# A nanobody against an MmcQ/YjbR family protein

A tryptophan set in a loop is the landmark of this site, offering a broad aromatic face among lysines, tyrosines and a few acidic side chains. It belongs to a putative DNA-binding protein of the MmcQ/YjbR family from the Bacteroidota/Chlorobiota group, and the sequence shown may be one domain of that protein. The binder is a 124-residue nanobody, numbered sequentially along its chain and not by an antibody scheme. All structures and outcomes here come from computer prediction, and none is measured.

Target: MSVEEIQNICRQLPTVTEDIKWGHDLVFSVGEKMFCVVGLDQSPTTASFKVRDDEFEEISNSPGFKPAPYVARYKWVLIEDVNKMKKADWEKYLLQSYELVKNKLPLKVRK

Starting nanobody: QVQLVESGGGLVQAGDSLRVSCAGSGFTYEMYIMGWFRQAPGKEREFVASISDRGSAKYADSVRGRFTISRDNAESMMYLQMNSLKPEDTAVYYCAAVHVAADDPSDEDEYDYWGQGTQVTVSS

Co-folded model of the target and the binder:
């Protein structure tokens, strides 16, 4: 998975915005709430995203993953190398993170 | 070590304006939603306003239209401009910070860091 492929997946989701934040992080958001963060400054490139509560422990303890720094309590995981996960899994997890974040938005902001 | 320090509280008359400030240090300011909470004597602490890292503000109904929250990321400062003050606005005002990943910035239980508070007293 390249950064461009992650961008392509996220851009197909409704109302997604993307920004560079905190210096060098590529941040994808819905309703101004982030759902995926790509560490462009990292070698290899990293990414973080939200997972379900019931899978957080399993995924964050899997090889190549860890609890995302500072945001693990919100059930975010970090993948240490974006190339260590297949495109189909990226599509699943990015859609899932997007929906988890979107479903917690106030109804007025939700689209 | 994270510190949030409020300032600018004081005694004012009903109808007056007052601006309180919060200085943050020890954390990456732009990664945080900033909030104001207040606690009147004998009452539970309540949400007043929050401002996202992107400048989007949220207000409690009781202050909407009278209070304006703002932030200066370059200086790690947050402000609350309070206009048309009423005696019921009398409280200790607390600055607080929560990571941008937080689900509900009006929920005080989500907040990671808190200031010591500044007293605002509005006399009739």
């Amino acid at each position: 998975m390249s950064v461009e492929e992650i961008q392509n997946i996220c851009r197909q989701l409704p109302t997604v915005t993307e920004d560079i934040k905190w210096g060098h992080d590529l941040v994808f958001s819905v309703g101004e709430k982030m759902f995926c963060v790509v560490g462009l400054d990292q070698s290899p490139t990293t990414a973080s995203f939200k997972v379900r509560d019931d899978e957080f422990e399993e995924i964050s303890n899997s090889p190549g993953f860890k609890p995302a720094p500072y945001v693990a309590r919100y059930k975010w995981v970090l993948i240490e190398d974006v190339n260590k996960m297949k495109k189909a899994d990226w599509e699943k997890y990015l859609l899932q993170s997007y929906e988890l974040v979107k479903n917690k938005l106030p109804l007025k902001v939700r689209k | 070590q994270v510190q949030l320090v409020e300032s600018g509280g004081g005694l004012v008359q009903a109808g007056d304006s007052l601006r309180v400030s919060c200085a943050g240090s020890g954390f990456t300011y732009e990664m945080y939603i900033m909030g104001w909470f207040r606690q009147a004597p004998g009452k539970e602490r309540e949400f007043v306003a929050s401002i996202s890292d992107r400048g989007s503000a949220k207000y409690a109904d009781s202050v909407r239209g009278r209070f304006t929250i703002s932030r200066d990321n370059a200086e790690s400062m947050m402000y609350l401009q309070m206009n048309s003050l009423k005696p019921e606005d009398t409280a200790v005002y607390y600055c607080a910070a929560v990571h941008v990943a937080a689900d509900d910035p009006s929920d005080e239980d989500e907040y990671d860091y808190w200031g010591q508070g500044t007293q605002v007293t509005v006399s009739s």

At the start, the nanobody's CDR1 loop lies against that tryptophan, Trp22. CDR2 meets target strand residues Asp19, Lys21 and Ser29, along with Glu32 in a loop. CDR3 lies across the target's Lys33, Met34, Val71 and Tyr74, and its acidic residues pair with target Lys50, Arg73 and Lys104. Each variant is built on and compared with the template, the best design up to that point. Swapped residues are always the nanobody's.

1. Ala101 to Trp replaces a CDR3 methyl group that rests against target Val71 and Tyr74. The variant is a poorer predicted binder, and the template stays. No reliable binding mode emerges, so the new contacts are unknown. An indole may simply be too large for the space that alanine occupies.

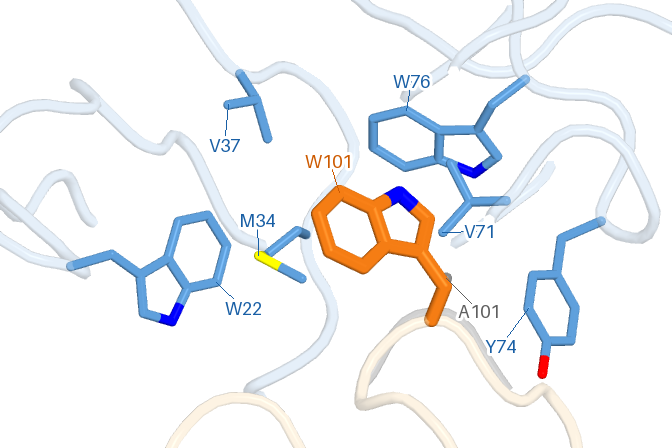
Ala101 to Trp near target Trp22, Met34, Val71, Tyr74 and Trp76, with the old side chain in gray, the new one in orange and target residues in blue. Throughout, dashed lines are the polar contacts of just the one model drawn; a bond that most other predictions lack is treated as absent in the text.

2. Glu30 to Leu alters a CDR1 residue that makes a backbone hydrogen bond with target Trp22. Predicted binding is reduced, and the swap is dropped. The complex cannot be modelled with confidence. Since leucine has the same backbone, the side chain probably matters, perhaps because an acid suits this lysine-rich surface.

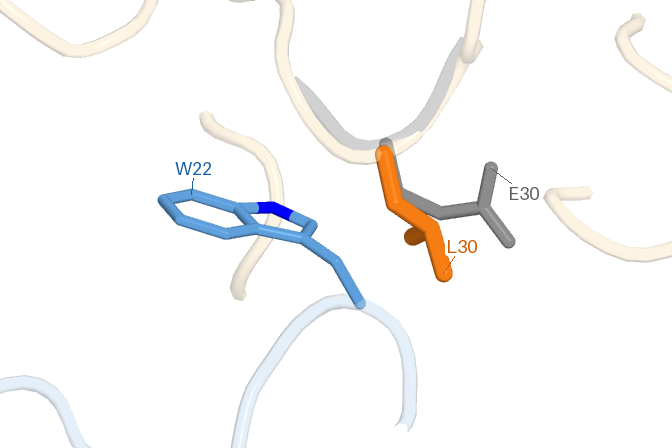
Glu30 to Leu beside target Trp22.

3. Glu30 to Asp shortens the same residue, the backbone partner of target Trp22, by one methylene. This variant is a better predicted binder and becomes the template. Asp30 only grazes target Lys21 and Trp22, so contacts do not explain the gain. It may help to keep the negative charge on a shorter, less mobile side chain.

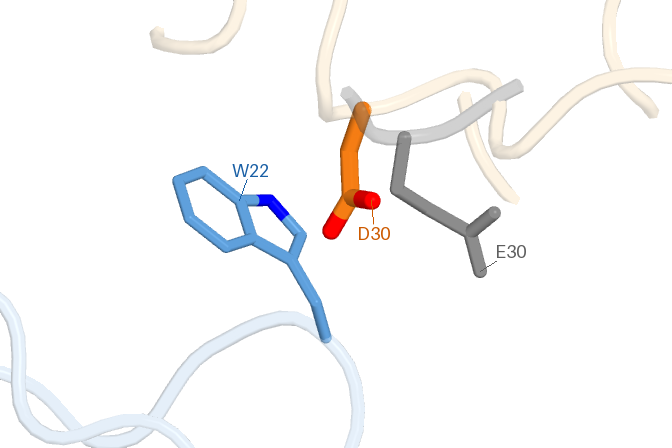
Glu30 to Asp beside target Trp22.

4. Asp30 to Tyr, Arg54 to Leu and Asp103 to Glu come together. Asp30 lightly touches target Lys21 and Trp22. In CDR2, Arg54 forms a salt bridge with target Asp19, hydrogen-bonds to Ser29 and leans on Glu32, though it lies near the like-charged Lys21. In CDR3, Asp103 pairs with target Lys50 and Lys104. The variant is expected to be a much weaker binder and is set aside. It has no dependable docked structure. Leucine cannot supply the arginine's polar bonds and tyrosine removes an acid, but the blame cannot be assigned to any one swap.

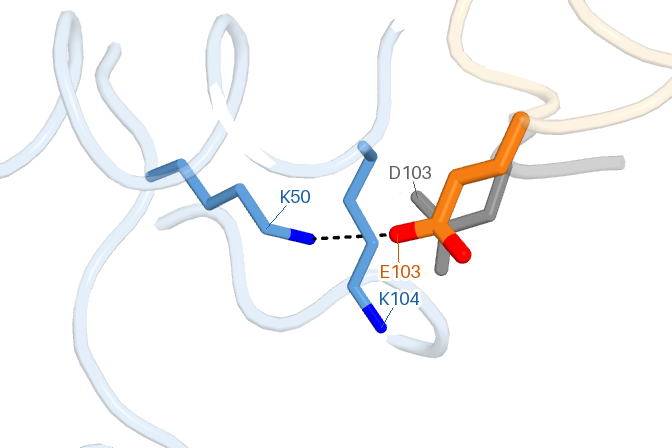
Asp103 to Glu with target Lys50 and Lys104.

5. Asp30 to Arg reverses a charge at the fringe of target Lys21 and Trp22, while Asp53 to Glu lengthens the CDR2 acid that forms a salt bridge with that lysine. Predicted binding is sharply reduced, and neither swap is kept. The nanobody's placement is uncertain. Arginine could repel the lysine, or glutamate could overshoot it.

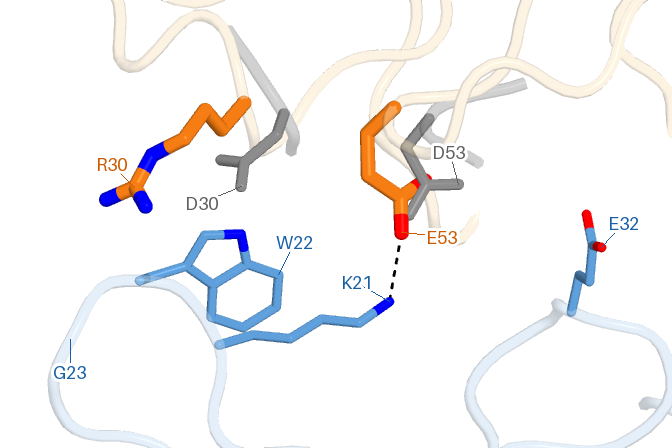
Asp30 to Arg and Asp53 to Glu near target Lys21, Trp22 and Glu32.

6. Ala101 to Tyr is paired with Glu110 to Gln, both in CDR3. The alanine touches target Val71 and Tyr74, and the glutamate has a backbone hydrogen bond with target Arg73. The result is a poorer predicted binder, so the template stands. Tyr101 keeps the alanine's partners and reaches target Met34 and Trp76, and Gln110 preserves its backbone bond. The nanobody's Val100 gains contact with target Trp22 but loses its backbone hydrogen bond to target Lys33. The ring may push the loop out of register, which would agree with the tryptophan result, although removing a charge near Arg73 could also contribute.

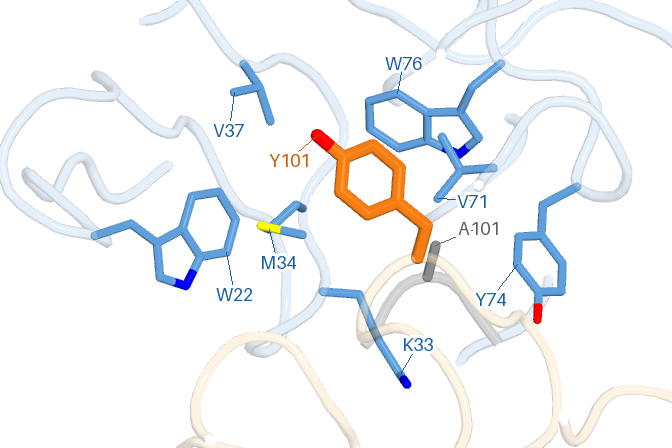
Ala101 to Tyr among target Lys33, Met34, Val71, Tyr74 and Trp76.

7. Val100 to Pro accompanies Asp103 to Glu. The valine sits against target Met34 and shares a backbone hydrogen bond with target Lys33, while the aspartate bridges target Lys50 and Lys104. This is a far poorer predicted binder, and it is discarded. No trustworthy complex is obtained. Proline lacks an amide hydrogen and restricts the backbone, so it may disrupt the pairing with Lys33, but its effect is not isolated.

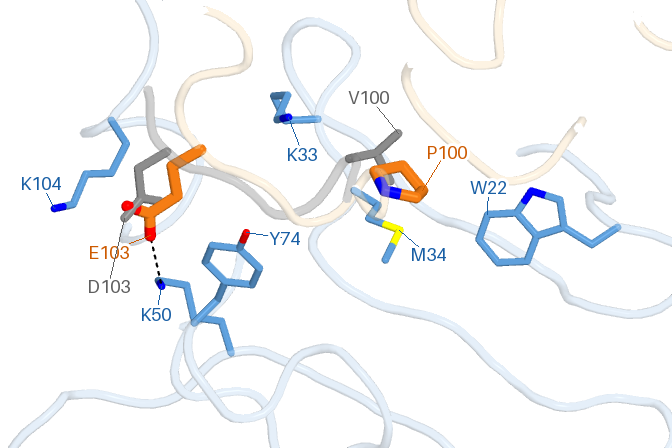
Val100 to Pro and Asp103 to Glu near target Lys33, Met34, Lys50 and Lys104.

8. Val100 to Ala, on its own, trims the side chain that meets target Met34 next to the backbone bond with Lys33. The variant is expected to be a weaker binder, and valine stays. Ala100 retains the hydrogen bond but no longer reaches the methionine. Valine's branched, nonpolar side chain therefore appears to contribute in its own right.

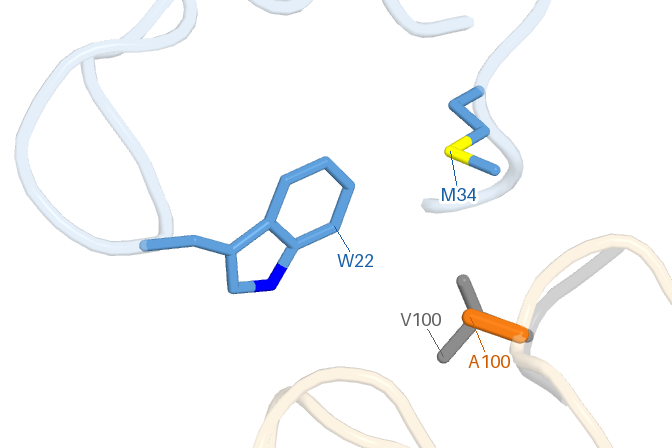
Val100 to Ala with target Trp22 and Met34.

9. Ile33 to Arg, Asp53 to Pro and Asp103 to Gly span CDR1, CDR2 and CDR3. The nanobody's Ile33 just brushes the target's Lys33, Asp53 pairs with target Lys21, and Asp103 pairs with target Lys50 and Lys104. Predicted binding is greatly reduced, and the template is retained. The variant finds no convincing position on the target. Removing those acids while adding a positive charge probably works against the target's lysines, though the individual effects are unknown.

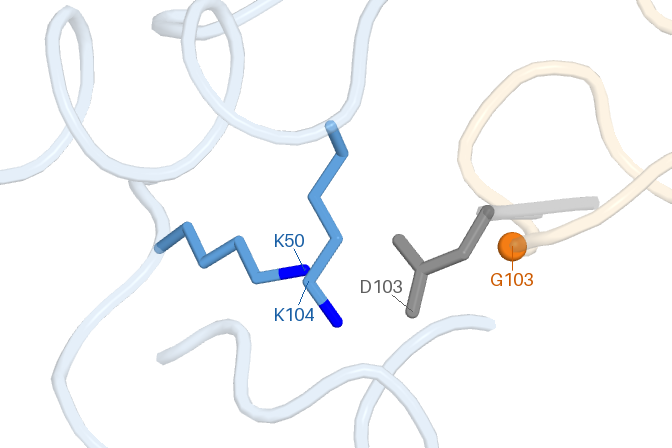
Asp103 to Gly with target Lys50 and Lys104, the variant laid onto the earlier design's pose.

10. His99 to Val is combined with Asp103 to Glu in CDR3. The histidine rests on target Val71, and the aspartate forms salt bridges with target Lys50 and Lys104. The variant is a far better predicted binder and takes over as the template. Val99 touches both Val71 and Tyr74 of the target. Glu103 keeps the bridge to Lys50 and lies against Tyr74, without the Lys104 contact in this model. Elsewhere, the nanobody's Met31 gains target Tyr70, and its Val100 gains target Trp22. A compact nonpolar residue and a longer acid may seat the loop more snugly, but neither earns the credit alone. Glu103 is evidently acceptable here, which casts suspicion on its companions in variants 4 and 7.

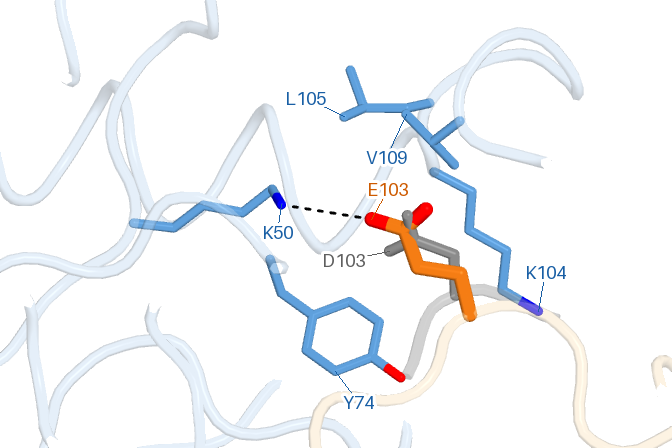
Asp103 to Glu with target Lys50, Tyr74 and Lys104.

11. Met31 to Phe in CDR1, Ser56 to Thr in CDR2 and Pro105 to Asp in CDR3 are made together. The methionine touches target Trp22 and Tyr70, the serine hydrogen-bonds to target Glu32, and the proline has no lasting contact. Predicted binding is improved, and all three swaps pass into the template. Phe31 keeps the aromatic partners and adds target Val71. Thr56 preserves the hydrogen bond, and Asp105 makes no persistent contact. A flat ring among aromatic neighbors is a plausible source of the gain, although the other swaps could affect loop shape or overall charge.

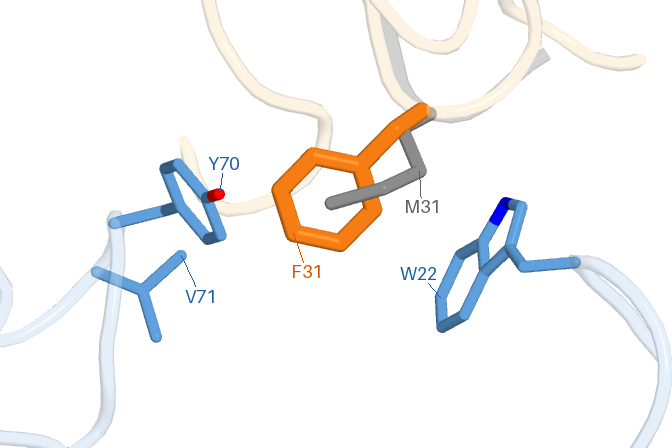
Met31 to Phe with target Trp22, Tyr70 and Val71.

12. Thr28 to Asn and Phe31 to Pro both fall in CDR1. In the template, the threonine lies on target Trp22, and the phenylalanine contacts target Trp22, Tyr70 and Val71. A much poorer predicted binder results, and the pair is rejected. Its binding mode is unresolved. Proline removes the aromatic surface and may bend the loop, while asparagine gives up the threonine's methyl group, so either could be costly.

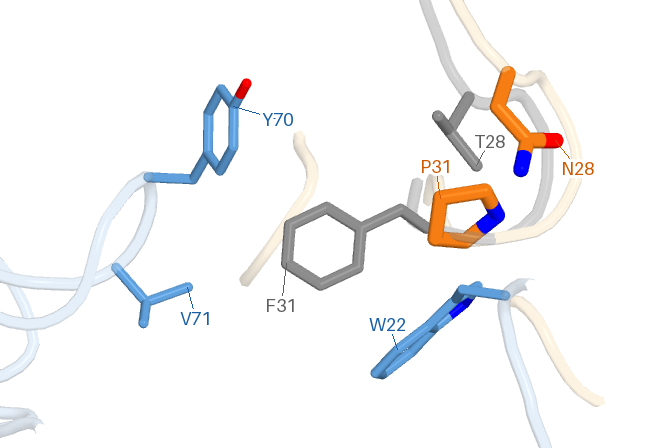
Thr28 to Asn and Phe31 to Pro near target Trp22, Tyr70 and Val71, the variant laid onto the earlier design's pose.

13. Thr28 to Pro joins the CDR3 swaps Ala102 to Val and Ser106 to Thr. Thr28 touches target Trp22, Ala102 has a backbone hydrogen bond with target Lys33, and Ser106 has no regular partner. The variant is expected to be a weaker binder and is not adopted. Pro28 contacts target Tyr70 in place of Trp22. Val102 keeps its backbone bond and adds target Tyr74, while Thr106 remains without a partner. The nanobody's Phe31 gains target Met34, but its Val100 loses target Trp22 and its Glu103 loses target Tyr74. Looser packing around the tryptophan may explain the decline.

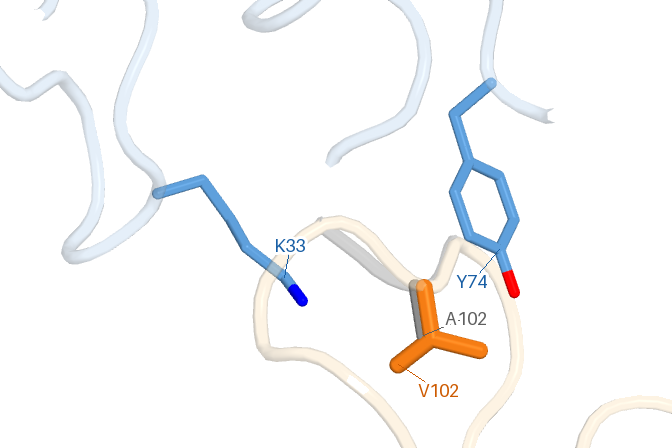
Ala102 to Val with target Lys33 and Tyr74.

14. Phe31 to Ile puts a branched aliphatic group in place of the ring that touches target Trp22, Tyr70 and Val71. Predicted binding is strongly reduced, so phenylalanine remains. Ile31 still meets the aromatic residues but misses Val71, and the nanobody's Val100 loses its backbone bond with target Lys33. Hydrophobicity alone seems insufficient. Methionine and phenylalanine both extend farther than isoleucine and do not branch next to the backbone, so reach and shape probably matter.

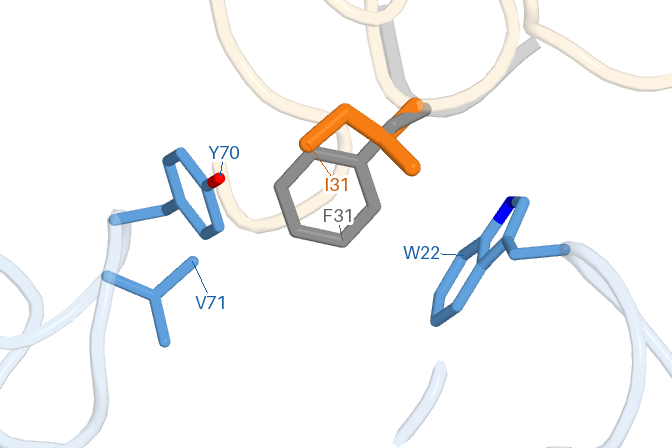
Phe31 to Ile with target Trp22, Tyr70 and Val71.

15. Ala102 to Val, by itself, enlarges a residue whose backbone bonds with target Lys33. Predicted binding is essentially unchanged, and the template keeps alanine. Val102 holds the bond and gains target Tyr74, while the nanobody's Glu103 loses that same tyrosine. One contact appears to be traded for another.

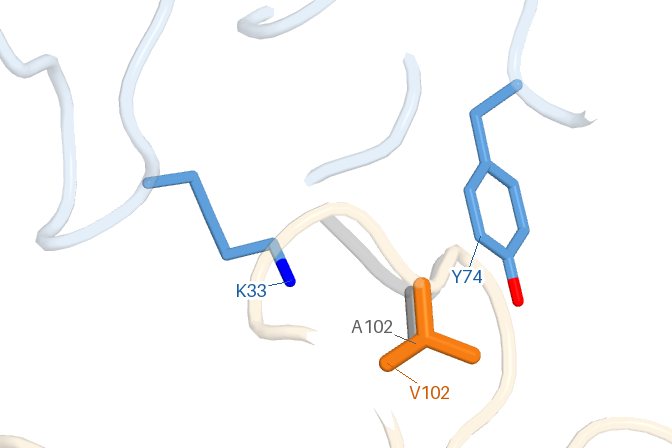
Ala102 to Val as a single swap, beside target Lys33 and Tyr74.

16. Ala102 to Val is combined with Ser106 to Thr, changing a backbone partner of target Lys33 and a residue with no stable contact. The variant is expected to bind about as well as the template, which stays. Target Tyr74 again passes from Glu103 to Val102, and Thr106 finds no partner. Variant 13 differs from this one only by Thr28 to Pro, so the proline accounts for its poorer prediction, at least alongside these swaps.

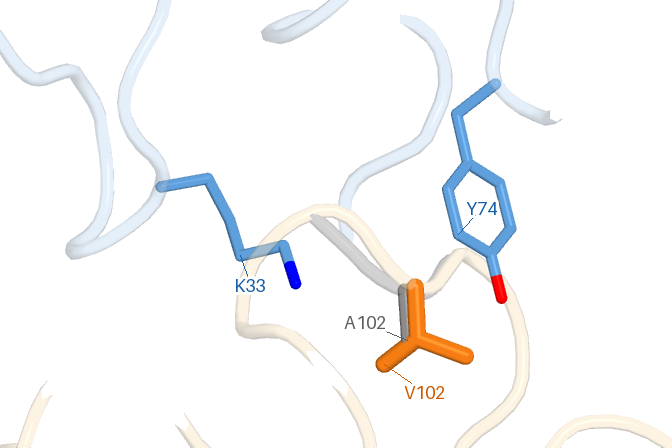
Ala102 to Val, from the variant also carrying Ser106 to Thr, with target Lys33 and Tyr74.

The best design overall is variant 11, a far better predicted binder than the starting nanobody, with a confidently modelled interface. It carries Glu30 to Asp, Met31 to Phe, Ser56 to Thr, His99 to Val, Asp103 to Glu and Pro105 to Asp. In its model, Asp30 has a backbone hydrogen bond with target Trp22, and Glu103 reaches both Lys50 and Lys104 of the target.

Final nanobody: QVQLVESGGGLVQAGDSLRVSCAGSGFTYDFYIMGWFRQAPGKEREFVASISDRGTAKYADSVRGRFTISRDNAESMMYLQMNSLKPEDTAVYYCAAVVVAAEDDSDEDEYDYWGQGTQVTVSS

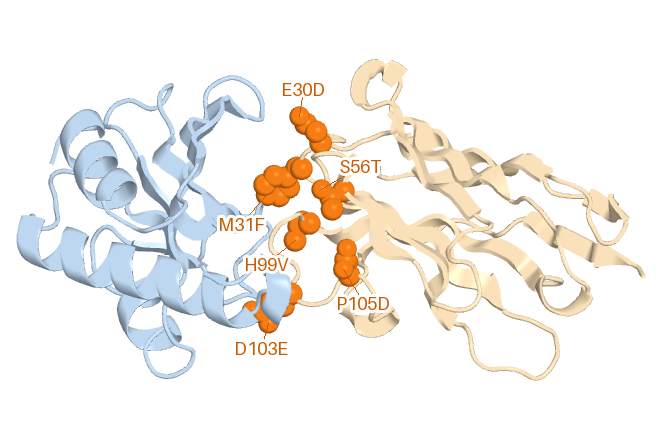
The whole final complex, with the target in pale blue, the nanobody in pale orange and side chains that differ from the start as orange spheres.

Against this target, the predictions favor closely fitted nonpolar side chains over the patch formed by Trp22, Met34, Tyr70, Val71 and Tyr74. On the nanobody, that means a ring at 31, valine at 99 and 100, a small residue at 101 and threonine at 28, with the support for Val99 coming from a combined swap. Position 102 accepts alanine or valine, and the backbone at 100 and 102 should stay free to bond with target Lys33.

Around this patch, the favored design matches the target's charges. It has a short acid at 30, Asp53 for target Lys21, Glu103 for target Lys50 and Lys104, and Asp112 for target Arg73. Arg54 serves target Asp19 and Ser29, and a hydroxyl at 56 serves target Glu32. These pairings rest mainly on modelled contacts and combined swaps.

The predictions argue against leucine at 30, isoleucine at 31, alanine at 100, a bulky ring at 101 and proline at 28. Prolines at other contact positions, and swaps that remove salt bridges, also warrant caution, although they appear only in combinations.